Shaping a minibinder against PduU

A shallow, greasy surface poses a problem of fit: nonpolar side chains must meet closely enough to exclude water, without burying a charge that has no partner. Our site, built from strands, a helix and neighboring loops, mixes nonpolar residues with scattered polar ones. It belongs to PduU, a shell protein of the bacterial propanediol utilization microcompartment.

The target sequence: MTTQHTTERMIQEYVPGKQVTLAHVIANPGKDLFKKLGLPDTISAIGILTITPSEASIIACDIATKSGAVKIGFLDRFTGAVVLTGDVSAIEYALSQVTRTLGEMMRFTACPITRT

The starting minibinder, 93 residues long: SAAAVQRRPMTPRQRRLMIRVLLAVLRGDRRHMERAMDELIEDARDDPALAAYWRESRRSFERMLDEGQGPAPSPGRDEGMEEFVERIDRRAQ

Backbone model:
Amino acid sequence: MTTQHTTERMIQEYVPGKQVTLAHVIANPGKDLFKKLGLPDTISAIGILTITPSEASIIACDIATKSGAVKIGFLDRFTGAVVLTGDVSAIEYALSQVTRTLGEMMRFTACPITRT
Amino acid sequence: SAAAVQRRPMTPRQRRLMIRVLLAVLRGDRRHMERAMDELIEDARDDPALAAYWRESRRSFERMLDEGQGPAPSPGRDEGMEEFVERIDRRAQ
């Protein structure tokens, strides 16, 4: 109750405004990660986003899954974190569509997409 | 006022740590997630608001791992955003 409400207020005050705070592609992660996760061989990339306000992460999921053949690994509504899986080109396109759409349509401040 | 709103992009170190956290959550590796979150909290030792945010983030990830959640829900092809939000809220209970 009080802690949850206070924490959400602090988050708004600390990270104000609308922004993509992290956008990252992991291309061709190690086979150990795929084996531990049981992922199909066709998955060759992981996309990572963190977005504020965190409710916009739901919008980002909508944009990403409608942009191409990507799946949501998970969504955390508190941090606004979204993890996507798919092939490299699908992940790169999905992240670019999310950042472009949020920036152009909803006036989010985007960050550069980083890669490893 | 609106002018007081500041952009706060992650530092390179914060970015690397958050990526480690999220990969650990994805693979169900609680110990690695906890270690990476502890580093984020320590990195913010001089910023109590940020440190509190990271502690709450850790609790959120711990709950996610405790519940063993499956793949995150996604909107249906023809589902509107308001319908998606309602579906998510019902699932979250």
């Amino acid at each position: 109750m009080t802690t949850q409400h206070t924490t959400e207020r602090m988050i708004q005050e600390y990270v104000p405004g609308k922004q993509v705070t992290l956008a990252h592609v992991i291309a061709n992660p190690g086979k150990d990660l795929f084996k531990k996760l049981g992922l199909p061989d066709t998955i060759s990339a992981i996309g990572i986003l963190t977005i504020t306000p965190s409710e916009a992460s739901i919008i980002a999921c909508d944009i990403a899954t409608k942009s191409g053949a990507v799946k949501i690994g998970f969504l955390d509504r508190f941090t606004g974190a979204v993890v996507l899986t798919g092939d490299v080109s699908a992940i790169e396109y999905a992240l670019s569509q999310v950042t472009r759409t949020l920036g152009e349509m909803m006036r989010f401040t985007a960050c550069p997409i980083t890669r490893t | 006022s609106a002018a007081a709103v500041q952009r706060r992009p992650m530092t390179p170190r914060q970015r690397r740590l958050m990526i480690r956290v999220l990969l650990a959550v994805l693979r169900g590796d609680r110990r690695h997630m906890e270690r990476a979150m502890d580093e984020l909290i320590e990195d913010a030792r001089d910023d109590p608001a940020l440190a509190a945010y990271w502690r709450e983030s850790r609790r959120s990830f711990e709950r996610m791992l405790d519940e063993g959640q499956g793949p995150a829900p996604s909107p249906g092809r023809d589902e509107g955003m308001e319908e998606f939000v309602e579906r998510i809220d019902r699932r979250a209970q």

All structures here are models, and all binding effects are predicted from them rather than measured. Each variant makes one or more swaps in the binder and is compared with the working design, the best one so far.

We begin with M81Y, in binder helix 5, where methionine rests against target I59. Following this swap, predicted binding is reduced. The variant finds no reliable placement on the target, so contacts cannot explain the loss, though a rigid ring may fit less easily than a flexible chain. The starting design stays.

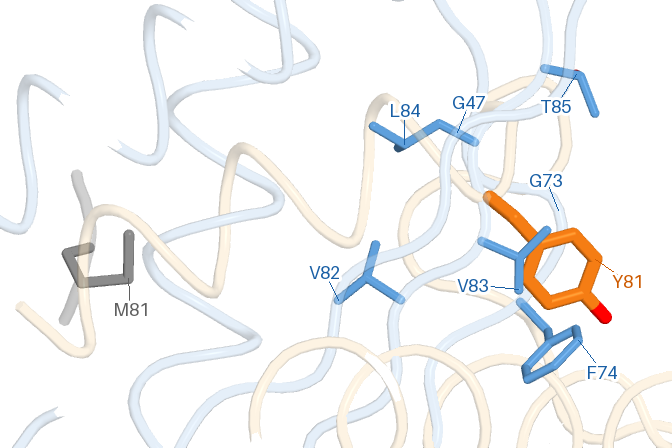
M81Y laid onto the earlier pose near target F74, V83 and T85, with the old side chain gray, the new one orange and target residues blue. In every panel, a dashed line is a polar contact in that particular model; the discussion ignores those that don't recur across predictions.

Next comes V5F+F84L+R87E. Binder F84, in helix 5, lies against target I58, while V5 in helix 1 and R87 in helix 5 have no steady partner. The models suggest that these swaps leave the binder holding on more tightly, and this becomes the working design. The pose shifts: L84 meets target L33 and L37, E87 meets target L33, and F5 grazes target P16 and Q19. Binder R91 gains a hydrogen bond to the backbone of target A27, while binder D89 loses its salt bridge to target R77. Helix 5 seems to find a better seat, but no single swap can take the credit.

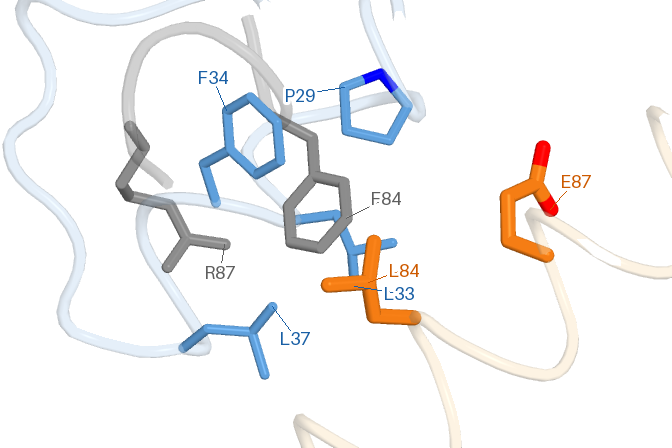
F84L+R87E near target P29, L33 and L37, with the old binder laid onto the new pose.

I19L+V25F+R27E changes helix 2, where I19 touches target H24 and I48, V25 touches target F74, and R27 touches target L37. Here is what the trio does: it lowers predicted affinity sharply, and is dropped. No dependable pose emerges. Altered branching, added bulk and reversed charge are all possible causes.

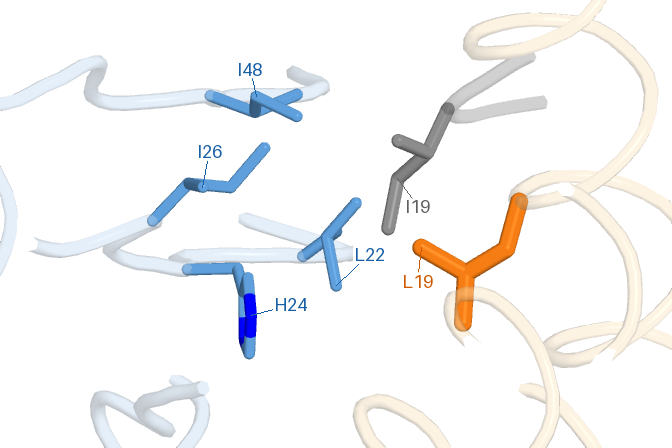
I19L beside target L22, H24, I26 and I48.

R27F alone replaces the arginine lying against target L37. In the models it appears greatly beneficial to binding, and it joins the working design. The ring reaches target L37, L39 and I46, and binder I19, L23 and L26 each gain nonpolar contacts. This greasy patch probably suits a phenyl ring better than a charged group, which is costly to take out of water.

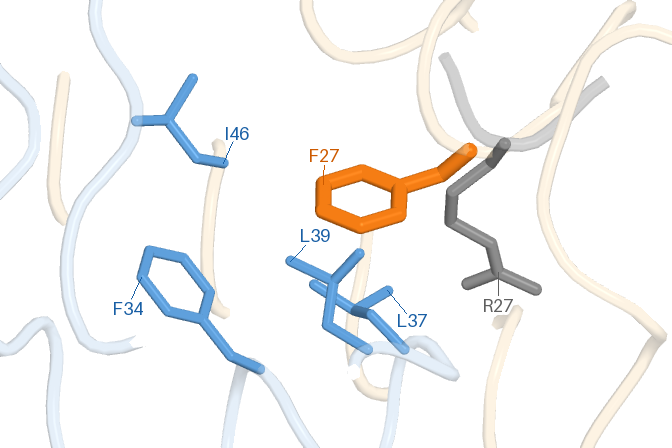
R27F among target F34, L37, L39 and I46.

One helical turn away, L23Q replaces a leucine in contact with target I26, I46 and I48. Computationally, this variant binds less favorably than the working design, so leucine stays. Glutamine keeps only target I26, the pose shifts, and binder F27 loses target L39. A polar amide is likely a poor match for a cluster of isoleucines.

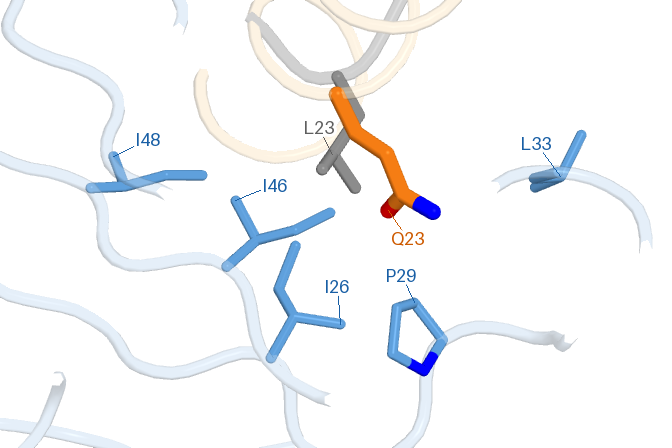
L23Q near target I26, I46 and I48.

Consider A2I+L26G+E83Y. Binder A2, in helix 1, has no steady contact; L26, in helix 2, covers target I46, G73, F74 and V83; and E83, in helix 5, touches target L33 and forms a salt bridge with target K36. The combination is predicted to hinder binding and is set aside. I2 still has no partner, G26 only brushes target F74, and Y83 keeps target L33 without the salt bridge. Lost packing and lost charge pairing could both contribute.

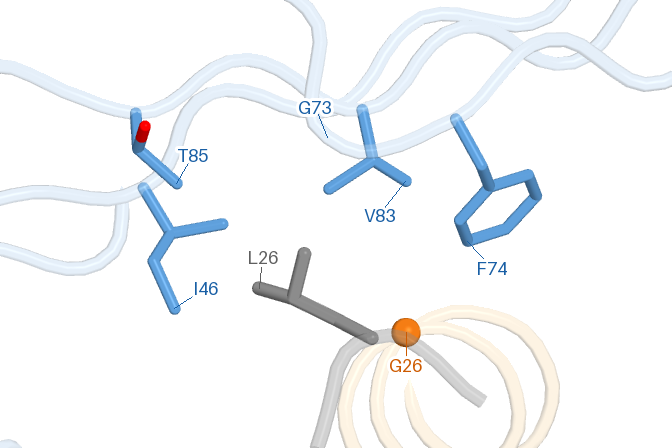
L26G opposite target I46, G73, F74 and V83.

V25R replaces the helix 2 valine that leans on target F74. Following this swap, computed binding is greatly reduced, and valine stays. Arginine still touches target F74, but binder Q6 loses its backbone hydrogen bond to target Q19. A long, charged side chain may be awkward here, although the contacts hardly explain so large a drop.

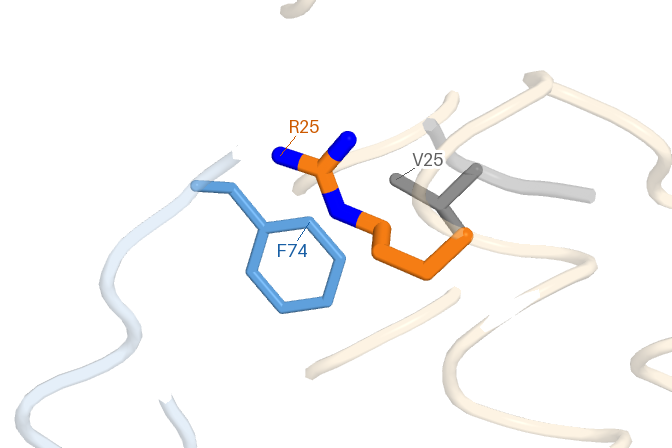
V25R beside target F74.

Q69P alters a binder loop residue that also rests on target F74. It is expected to leave the binder gripping far less tightly, and is not kept. Proline only skims target G73 and F74. Its ring shortens the side chain's reach and restricts the backbone, which may keep the loop from settling.

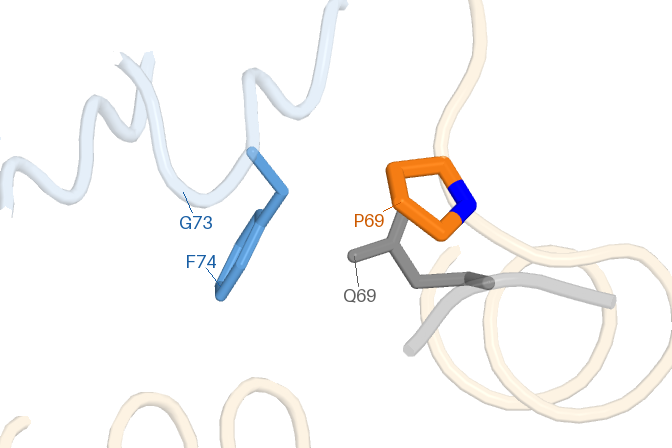
Q69P beside target G73 and F74.

In L23K+V25Y+E56V, the outgoing leucine touches target I26, I46 and I48, the valine touches target F74, and the glutamate, in helix 4, touches target F78. The effect is a steep fall in predicted affinity, so the working design stands. There is no trustworthy pose to inspect. Lysine among isoleucines is a plausible culprit, in line with L23Q, but the other swaps may matter too.

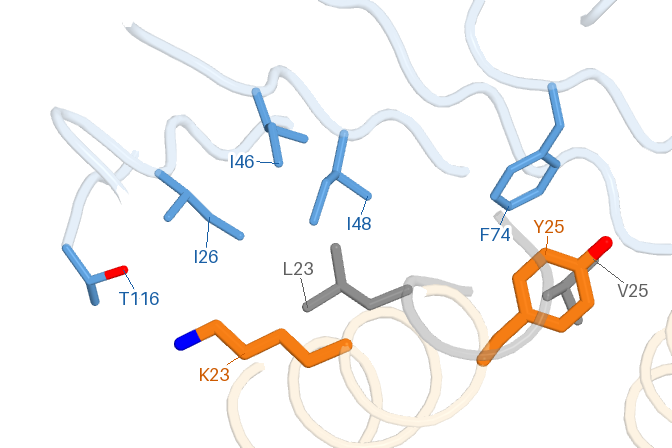
L23K+V25Y near target I26, I46, I48 and F74.

L26Y+G76D+E83N revisits the leucine over target I46, G73, F74 and V83 and the glutamate at target L33 and K36. Binder G76, in helix 5, just grazes target K36. Together the swaps appear inconsequential for modelled binding and are not carried forward. Y26 trades target I46 for L39 and T85, D76 rests against target K36, and N83 keeps target L33 but forms no salt bridge. Helix 4 loses some contact with target D76 and F78, so gains and losses may cancel.

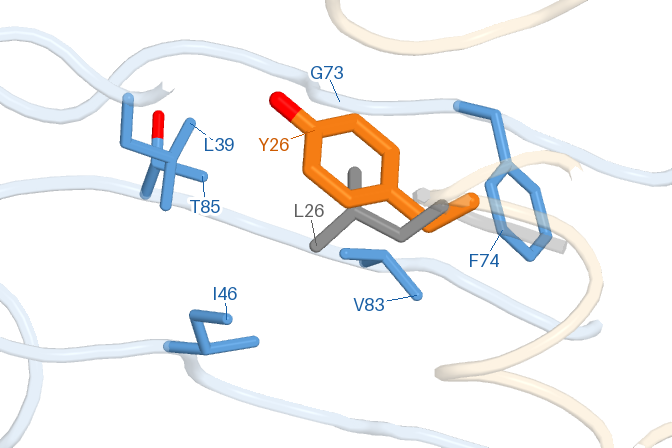
L26Y among target L39, I46, F74, V83 and T85.

M64F changes a helix 4 methionine lying on target F74 and D76. Computationally, the variant binds comparably to the working design, which is retained. Phenylalanine keeps target F74 and lets go of target D76. Either nonpolar side chain seems adequate against the target's ring.

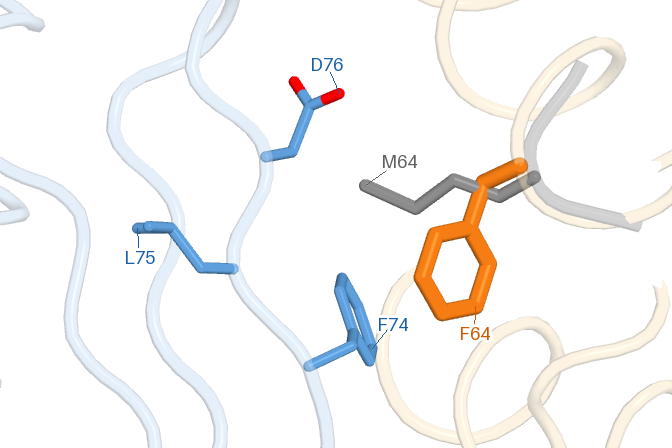
M64F near target F74, L75 and D76.

Now take M10E+R77W+I88Y. Binder M10, in a loop, lightly touches target T21 and T50. In helix 5, R77 brushes target K36 and L37, and I88 sits against target I26 and T116. These swaps are predicted to hinder binding severely and are discarded. The models give no reliable pose, leaving the cause open; the new charge or either bulky ring could be responsible.

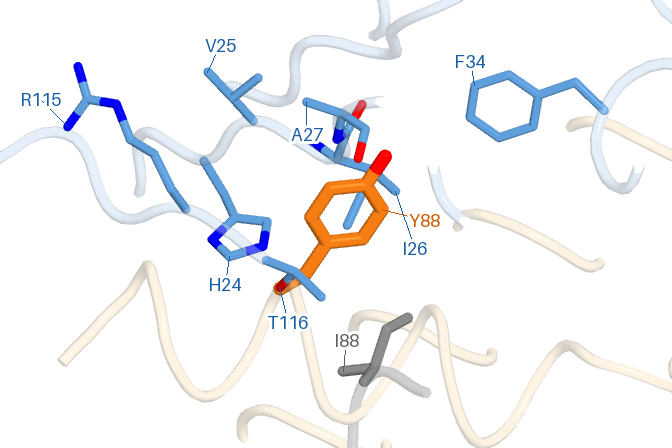
I88Y laid onto the earlier pose near target I26, A27 and T116.

L23P+F27Y+P75E replaces the leucine on target I26, I46 and I48, the phenylalanine on target L37, L39 and I46, and a loop proline grazing target K36. Following these swaps, predicted binding is reduced, and none is kept. P23 retains only target I48, whereas Y27 holds its patch and adds target F34, and E75 remains marginal. Proline is the likeliest liability, since it covers less surface and tends to disrupt helices, but its effect is not isolated.

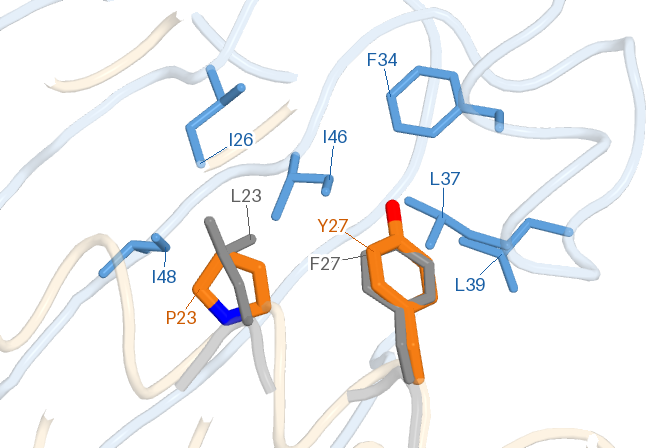
L23P+F27Y among target I26, F34, L37, L39, I46 and I48.

In L22M+Y53W+E87Y, binder L22 in helix 2 starts on target F74 and A81, Y53 in helix 4 on target F78, and E87 at the edge of target P29. The variant is expected to bind about as tightly, so the working design is unchanged. M22 adds target I48, T50 and V83, and W53 adds target T79. Y87 meets target P29 and T116 and hydrogen-bonds to the backbone of target A27. Losses may offset this, as binder S57 leaves target F78 and binder R91 loses its hydrogen bond to the backbone of target T116.

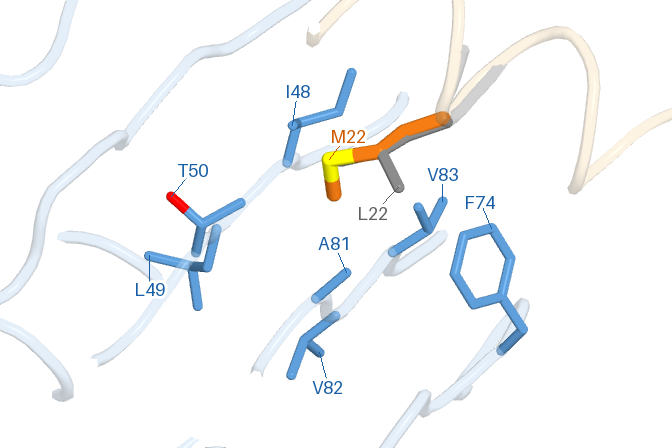
L22M among target I48, T50, F74, A81 and V83.

M18H+L84R+R91N spans helices 2 and 5. Binder M18 touches target L22, L84 touches target P29, L33 and L37, and R91 lies on target T116 and hydrogen-bonds to its backbone. The set lowers computed affinity greatly and is dropped. In a shifted pose, H18 hydrogen-bonds to target T50, but neither R84 nor N91 has a steady partner. Helix 5 has probably lost much of its hold.

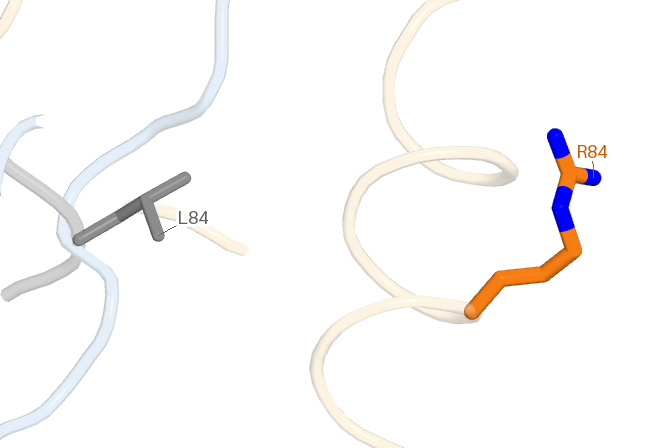
L84R, with the old binder laid onto the new pose and no target residue close enough to draw.

D29L changes an aspartate in the loop after helix 2 that has no steady target contact. For this binder, the swap is predicted to help binding, and it is kept. Leucine only grazes target L37, while binder L84 gains target F34. Removing a charge beside a greasy patch may matter more than the light new contact.

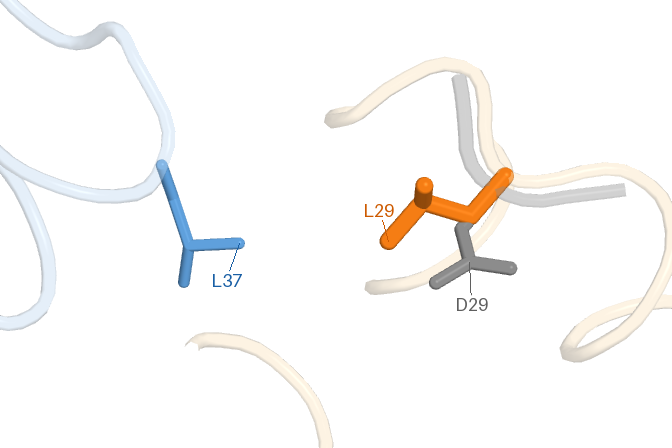
D29L beside target L37.

The best design overall therefore carries V5F+R27F+D29L+F84L+R87E. Its predicted binding is far better than that of the start, and its interface is modelled with confidence.

Its sequence: SAAAFQRRPMTPRQRRLMIRVLLAVLFGLRRHMERAMDELIEDARDDPALAAYWRESRRSFERMLDEGQGPAPSPGRDEGMEELVEEIDRRAQ

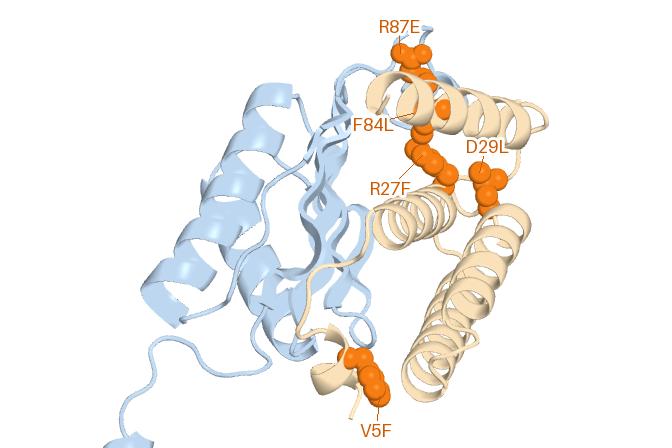
The whole final complex, with the target pale blue, the binder pale orange and the side chains that differ from the start as orange spheres.

The predictions favor a nonpolar face on binder helix 2: leucine at 23 against target I26, I46 and I48, valine at 25 against target F74, and phenylalanine at 27 against target L37, L39 and I46, with leucine preferred to aspartate at nearby 29. Binder M18, I19, L22 and L26 complete that face. There is some latitude, since variants with methionine at 22, tyrosine at 26 or, in helix 4, phenylalanine at 64 come out level.

Around this core, the favored design sets binder L84 against target L33, F34 and L37, pairs E83 with target K36, and hydrogen-bonds R91 to the target backbone, although these positions were only varied in combinations. Helix 4 covers target D76 and F78, binder Q69 rests on target F74, and binder residues 6 to 8 make backbone hydrogen bonds with target Q19. The predictions argue against glutamine at binder position 23, arginine at 25 or 27, proline at 69 and, in the starting design, tyrosine at 81. They also caution against assuming that extra contacts mean tighter binding.